# Substitutions in an antibody Fv against an HD domain-containing protein

The surface this antibody Fv covers is helical, with small and aliphatic side chains set among histidines and acidic residues. It belongs to an HD domain-containing protein from Alphaproteobacteria. Every structure and outcome here is a computed view of the interface, not a laboratory measurement.

Target sequence: MADRQDHSGMAALSICEALLLAIKDRELLPEHEIVGVLHDAAAVHETAVGNNDEKDMHQAAAVLINKIIASGYRVRQ

Starting Fv: VH: QVQLVQSGAEVKKPGASVKVSCKAFGYDFDVRFMHWVRQAPGQGLEWVGWIYVRLNFTRYAQKFQGRVTMTRDTSISTAYMELSRLRSDDTAVYYCAREEYTPEGNYLSWGQGTMVTVSS VL: DIQMTQSPSSVSASVGDRVTIACQASQYISDFLNWYQQRPGKAPQLLIYKASSLESGVPSRFSGSGSGTDFTLTINSLQPEDFATYYCQQSLMTRLTFGGGTKLEIK

Numbering runs sequentially along each chain, without an antibody numbering scheme. At the start, VH lies along the target from H32 to T47, while VL shares part of that stretch and also reaches I69 and A70. Each candidate is made from the baseline, the best design so far, and compared with it.

## Candidate 1: VL D31S and S91N

VL D31 in CDR-L1 has no consistent target contact, and VL S91 in CDR-L3 only grazes target H39. Applied to this binder, the pair is predicted to be neutral for binding. The new residues are just as uninvolved, which probably explains the tie. The baseline stays.

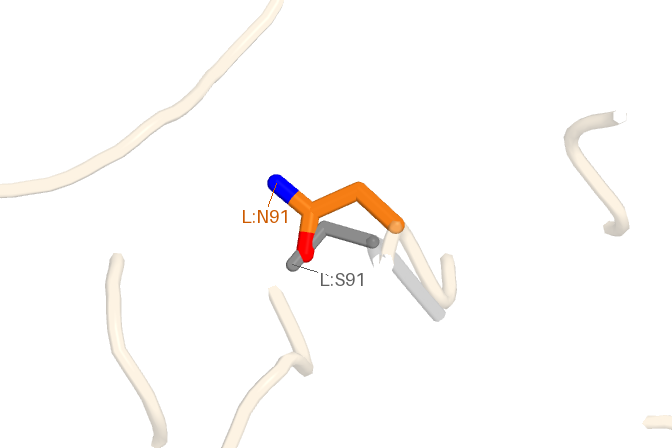
VL S91N, old side chain gray and new one orange, with no target residue (blue in the close-ups) near enough to draw. Dashes in these pictures mark polar contacts in a single prediction; the description keeps to bonds found in a majority of the models.

## Candidate 2: VH F33L and T58A

VH F33 in CDR-H1 rests against target H39 and A43, while VH T58 in CDR-H2 brushes target T47. Once both substitutions are made, the predicted interaction is severely undermined, and neither is kept. The Fv has no reliable placement. Leucine may be a poor stand-in for a flat ring against histidine, though the pairing obscures the cause.

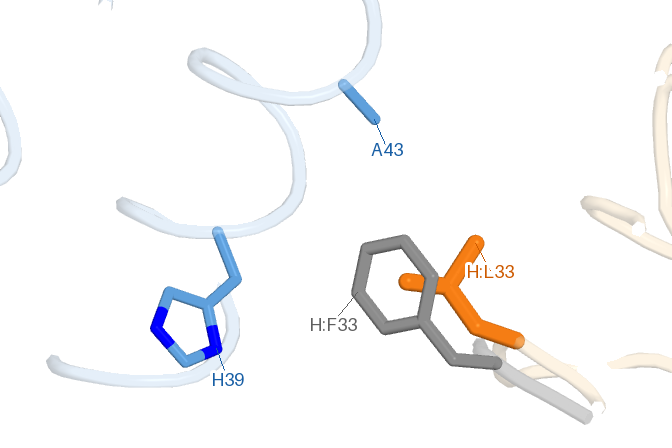
VH F33L, laid onto the baseline pose, with target H39 and A43.

## Candidate 3: VH R32Q

VH R32 in CDR-H1 lies against target G36 and D40, hydrogen bonding to the G36 backbone and forming a salt bridge with D40. Here is how R32Q fares: it is predicted to bind far worse, and is dropped. No dependable pose emerges. Glutamine can donate hydrogen bonds but is shorter and neutral, so arginine's reach and charge probably matter.

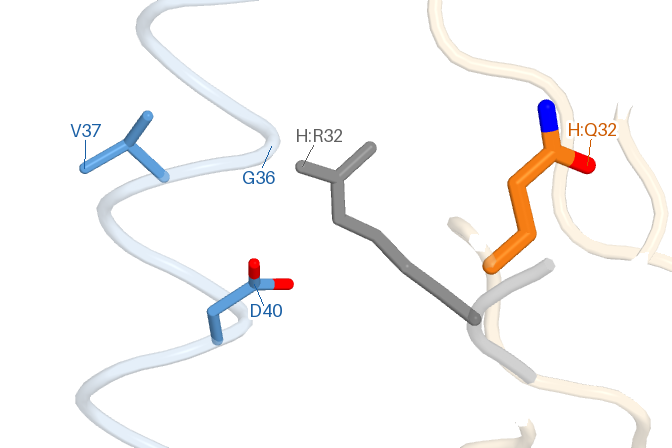
VH R32Q with target G36, V37 and D40.

## Candidate 4: VH F57P and N106D

VH F57 in CDR-H2 covers target V44 and T47, and VH N106 in CDR-H3 skims target V35 and H39. The computed call on this pair is far worse, so the baseline stands. The new contacts are uncertain. Proline could distort CDR-H2, and aspartate could be costly to bury beside a valine.

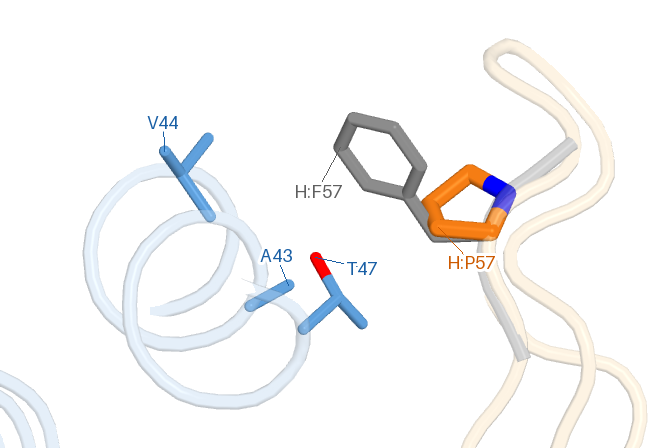
VH F57P with target A43, V44 and T47.

## Candidate 5: VH F33L and T58Q

Leucine replaces the VH F33 ring on target H39 and A43, and glutamine replaces VH T58 at the edge of target T47. The pair is expected to make a much looser binder and is set aside. No clear pose forms. Similar losses with different residues at VH 58 cast suspicion on F33L, although both candidates also lose the threonine.

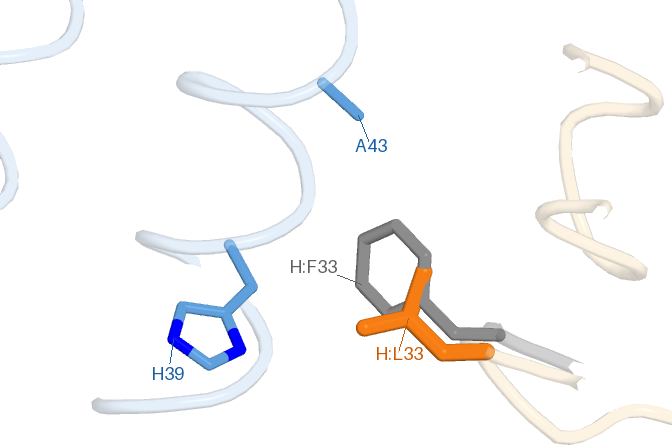
VH F33L with target H39 and A43.

## Candidate 6: VH F33L and Y52H

VH Y52 in CDR-H2 hydrogen bonds to target D40 and touches A43, while VH F33 meets target H39 and A43. Applied together, these substitutions are predicted to be highly detrimental to binding, and the baseline is unchanged. The pose is unresolved. F33L has now fared badly with three partners, suggesting that the ring is needed.

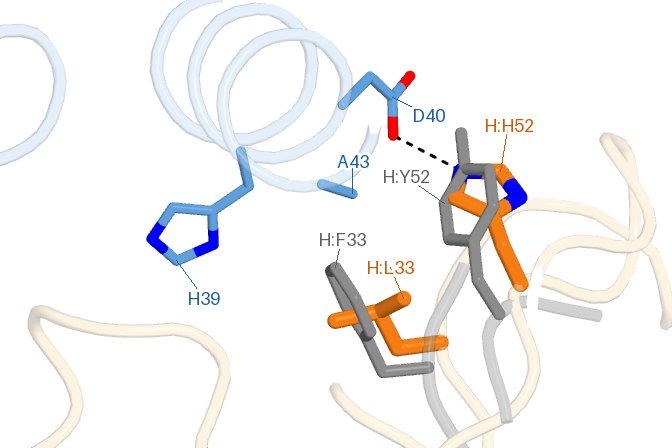
VH Y52H and F33L with target H39, D40 and A43.

## Candidate 7: VL S91E

VL S91 makes only glancing contact with target H39. Once it becomes glutamate, the modelled interaction is weakened, so serine stays. The Fv cannot be placed with confidence. Since asparagine is tolerated in candidate 1, the likelier problem is glutamate's negative charge or extra length.

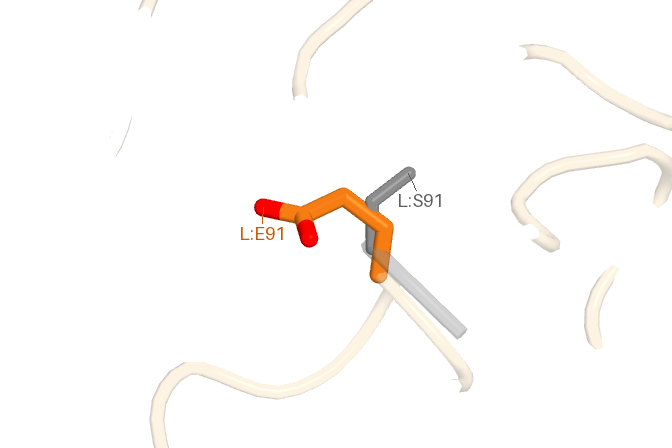
VL S91E, with no target residue near enough to draw.

## Candidate 8: VH W50F and VL Y28V

VH W50 in CDR-H2 spans target A43 and T47, and VL Y28 in CDR-L1 leans on target A70. The upshot for this variant is much poorer predicted binding, and it is discarded. There is no trustworthy pose. Both side chains shrink, and either might leave a gap over these small target residues.

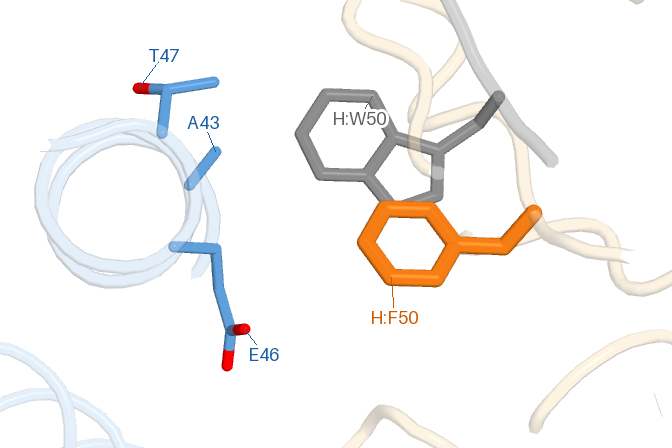
VH W50F with target A43, E46 and T47.

## Candidate 9: VH F57N and VL L92F

VH F57 sits on target V44 and T47. VL L92 in CDR-L3 nestles against target I69 and A70, and its backbone hydrogen bonds to target H39. The predicted verdict is far worse, and neither substitution is retained. The arrangement is uncertain: asparagine may give up nonpolar contact, or phenylalanine may crowd the leucine's niche.

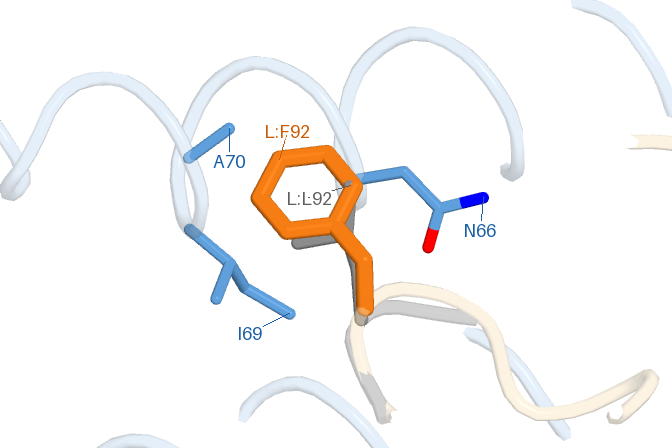
VL L92F, laid onto the baseline pose, with target N66, I69 and A70.

## Candidate 10: VH T58Y and VL L92E

VH T58 scarcely reaches target T47, whereas VL L92 contacts target H39, I69 and A70. Relative to the baseline, the pair is expected to loosen binding greatly, so it goes no further. No convincing pose results. A carboxylate on the nonpolar patch is a plausible cause, though the bulky tyrosine may contribute.

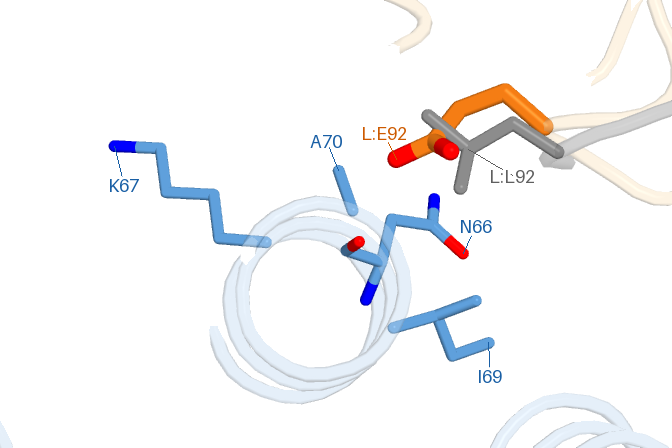
VL L92E, laid onto the baseline pose, with target N66, K67, I69 and A70.

## Candidate 11: VH R59N and VL Y28W

VH R59 in CDR-H2 forms a salt bridge with target E46, and VL Y28 touches target A70. In this binder, the substitutions are predicted to be very harmful to binding, and both are left behind. The complex is poorly defined. Asparagine cannot keep the charge pair and tryptophan may not fit, but their effects cannot be separated.

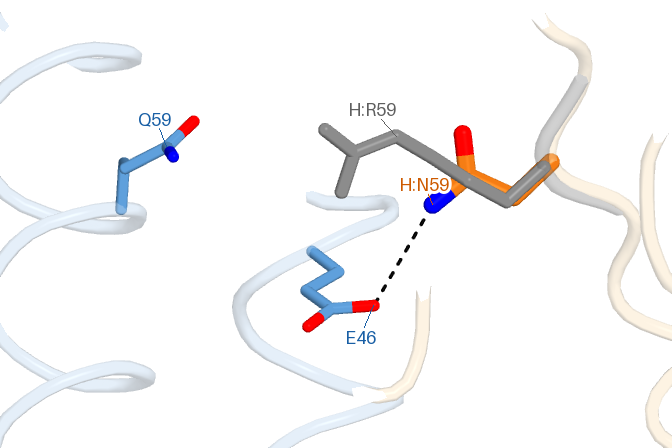
VH R59N with target E46 and Q59.

## Candidate 12: VH Y101F and VL F32Y

VH Y101 in CDR-H3 lies across target H32, V35, G36 and H39, hydrogen bonding to H39. VL F32 in CDR-L1 contacts target V35 and I69. Once one ring loses a hydroxyl and the other gains one, the computed interaction is badly undermined, and the baseline holds. No firm pose remains. The lost hydrogen bond, or a polar group pressed against aliphatic residues, could be responsible.

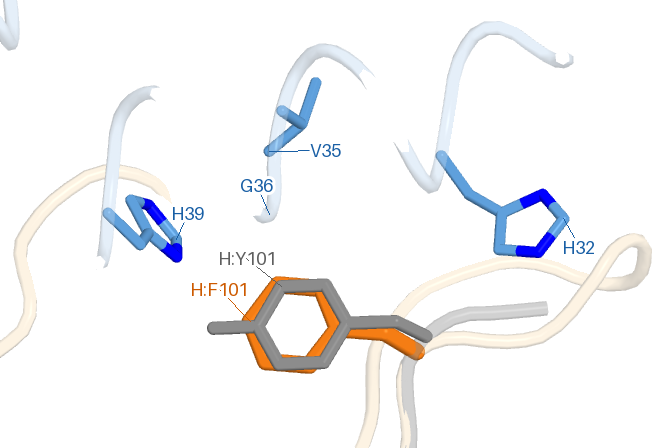
VH Y101F with target H32, V35, G36 and H39.

## Candidate 13: VH Y101S

This substitution removes the whole VH Y101 ring from target H32, V35, G36 and H39. Here the prediction is that the variant binds worse, so tyrosine stays. The placement is unreliable, but serine is presumably too short to cover that surface or reach target H39.

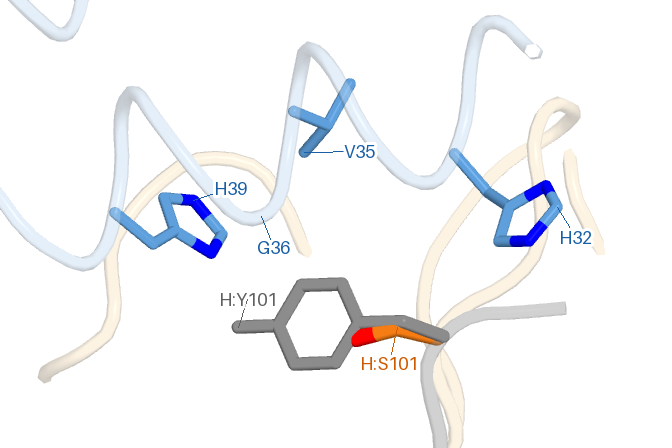
VH Y101S, laid onto the baseline pose, with target H32, V35, G36 and H39.

## Candidate 14: VH Y52H

VH Y52, which hydrogen bonds to target D40 and rests on A43, now changes alone. The computed call on Y52H is better, and it enters the baseline. Histidine keeps the bond to target D40 but gives up the A43 contact. The contacts do not explain the gain, though a smaller ring may make that bond more comfortably. This also points to F33L as the liability in candidate 6.

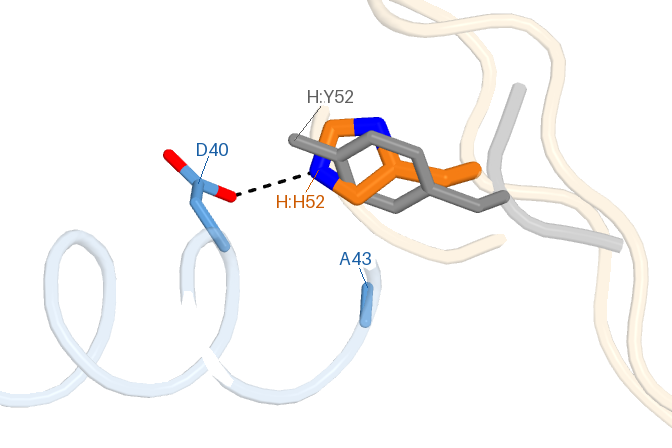
VH Y52H with target D40 and A43.

## Candidate 15: VH F57L and E99L

VH F57 covers target V44 and T47, while VH E99 in CDR-H3 grazes target H39. The pair is expected to make a tighter binder, and both substitutions carry forward. VH L57 settles on target A43 and V44, VH L99 remains marginal, and VL M93 picks up contact with target N66. Leucine may fit the helix better at VH 57, or removing a negative charge near an acidic surface may help.

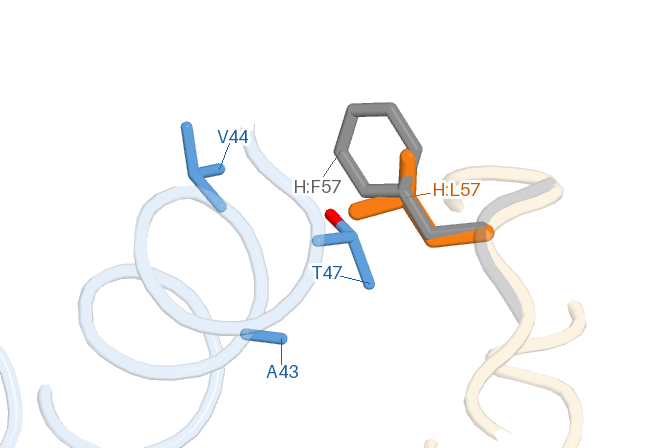
VH F57L with target A43, V44 and T47.

## Candidate 16: VH L57G and VL F32M

In this baseline, VH L57 contacts target A43 and V44, and VL F32 contacts target I69. Applied here, the pair is predicted to be detrimental to binding and is not kept. VL M32 still meets target I69 and VH W50 gains contact with target E46, but VH G57 only skims target T47. Losing leucine's nonpolar cover is the likelier cause, though it is not isolated.

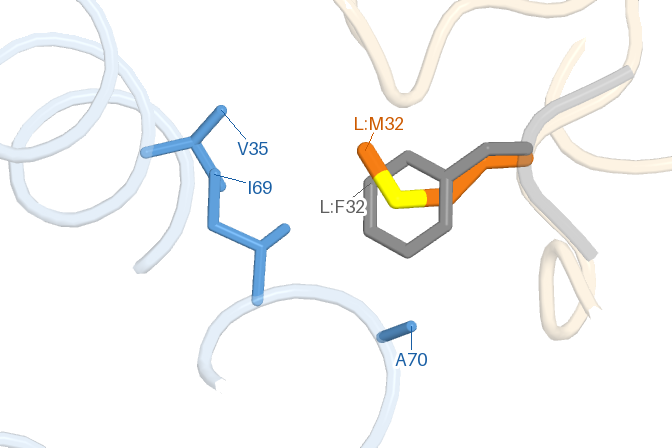
VL F32M with target V35, I69 and A70.

## Candidate 17: VH L99R and N106I

VH L99 lightly touches target H39, as VH N106 does target H32 and V35. Once both are replaced, the predicted interaction is strengthened, giving a new baseline. VH I106 now presses against target H32 and V35, while VH R99 still only grazes target H39. VL T94 gains packing with target E46, and VL M93 loses target N66. Isoleucine's added contact and arginine's attraction to an acidic surface may both contribute.

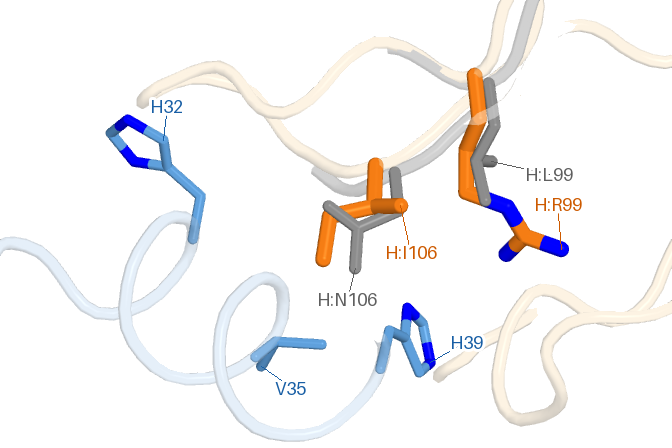
VH N106I and L99R with target H32, V35 and H39.

## Candidate 18: VH R99E and VL D31S

VH R99 sits at the fringe of target H39, and VL D31 has no stable target contact. The upshot is worse predicted binding, so the baseline remains. Neither position changes its own contacts, but packing is lost between VH I106 and target H32, and between VL T94 and target E46. Because D31S is part of a neutral pair in candidate 1, the charge reversal is the more probable cause.

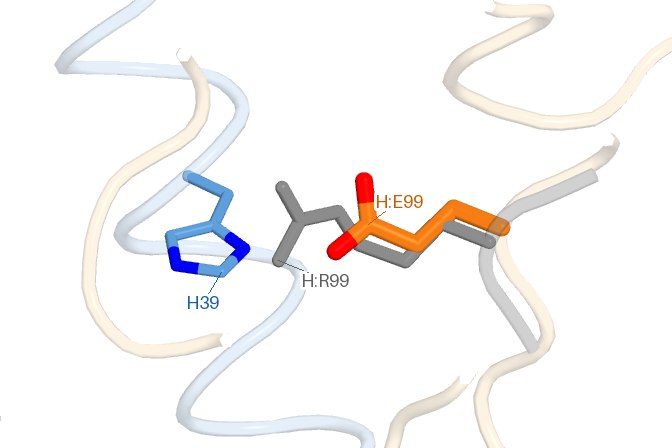
VH R99E with target H39.

## The best-ranked design

Candidate 17 ranks highest. It differs from the start by VH Y52H, F57L, E99R and N106I, and is predicted to bind far better, with a confidently modelled interface.

Final Fv: VH: QVQLVQSGAEVKKPGASVKVSCKAFGYDFDVRFMHWVRQAPGQGLEWVGWIHVRLNLTRYAQKFQGRVTMTRDTSISTAYMELSRLRSDDTAVYYCARREYTPEGIYLSWGQGTMVTVSS VL: DIQMTQSPSSVSASVGDRVTIACQASQYISDFLNWYQQRPGKAPQLLIYKASSLESGVPSRFSGSGSGTDFTLTINSLQPEDFATYYCQQSLMTRLTFGGGTKLEIK

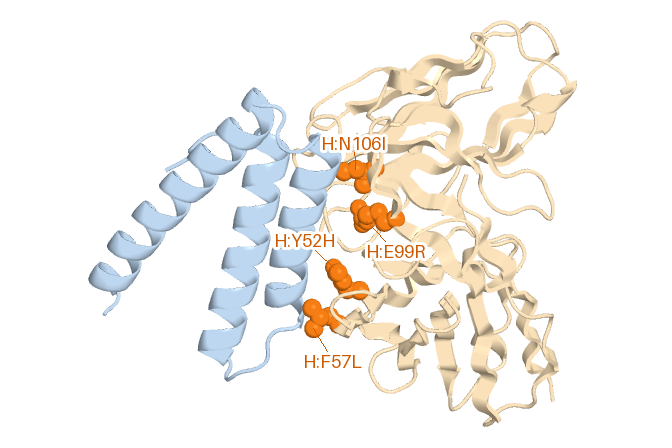
The whole final complex, target pale blue and binder pale orange, with side chains that differ from the start as orange spheres.

## What this target wants from a binder

The predictions favor positive or hydrogen-bonding partners for the target's acids: arginine at VH 32 and histidine at VH 52 for D40, and arginine at VH 59 and threonine at VL 94 for E46.

They favor aromatic cover along the helix, with VH Y101 over target H32 to H39, VH F33 on H39 and A43, and VH W50 on A43 and T47. Aliphatic side chains suit the ends of this stretch, leucine at VH 57 and isoleucine at VH 106. On target I69 and A70, they favor keeping VL L92 and the rings of VL Y28 and F32.

They disfavor shrinking these aromatic residues, removing the salt bridges of VH R32 and R59, and placing proline, glycine or asparagine at VH 57. Acidic residues at VH 99 and 106 or VL 91 and 92 also accompany poorer predicted binding. The evidence is most direct at VH 32, 52 and 101 and VL 91, where substitutions are tested alone; the rest is inferred from paired changes and modelled contacts.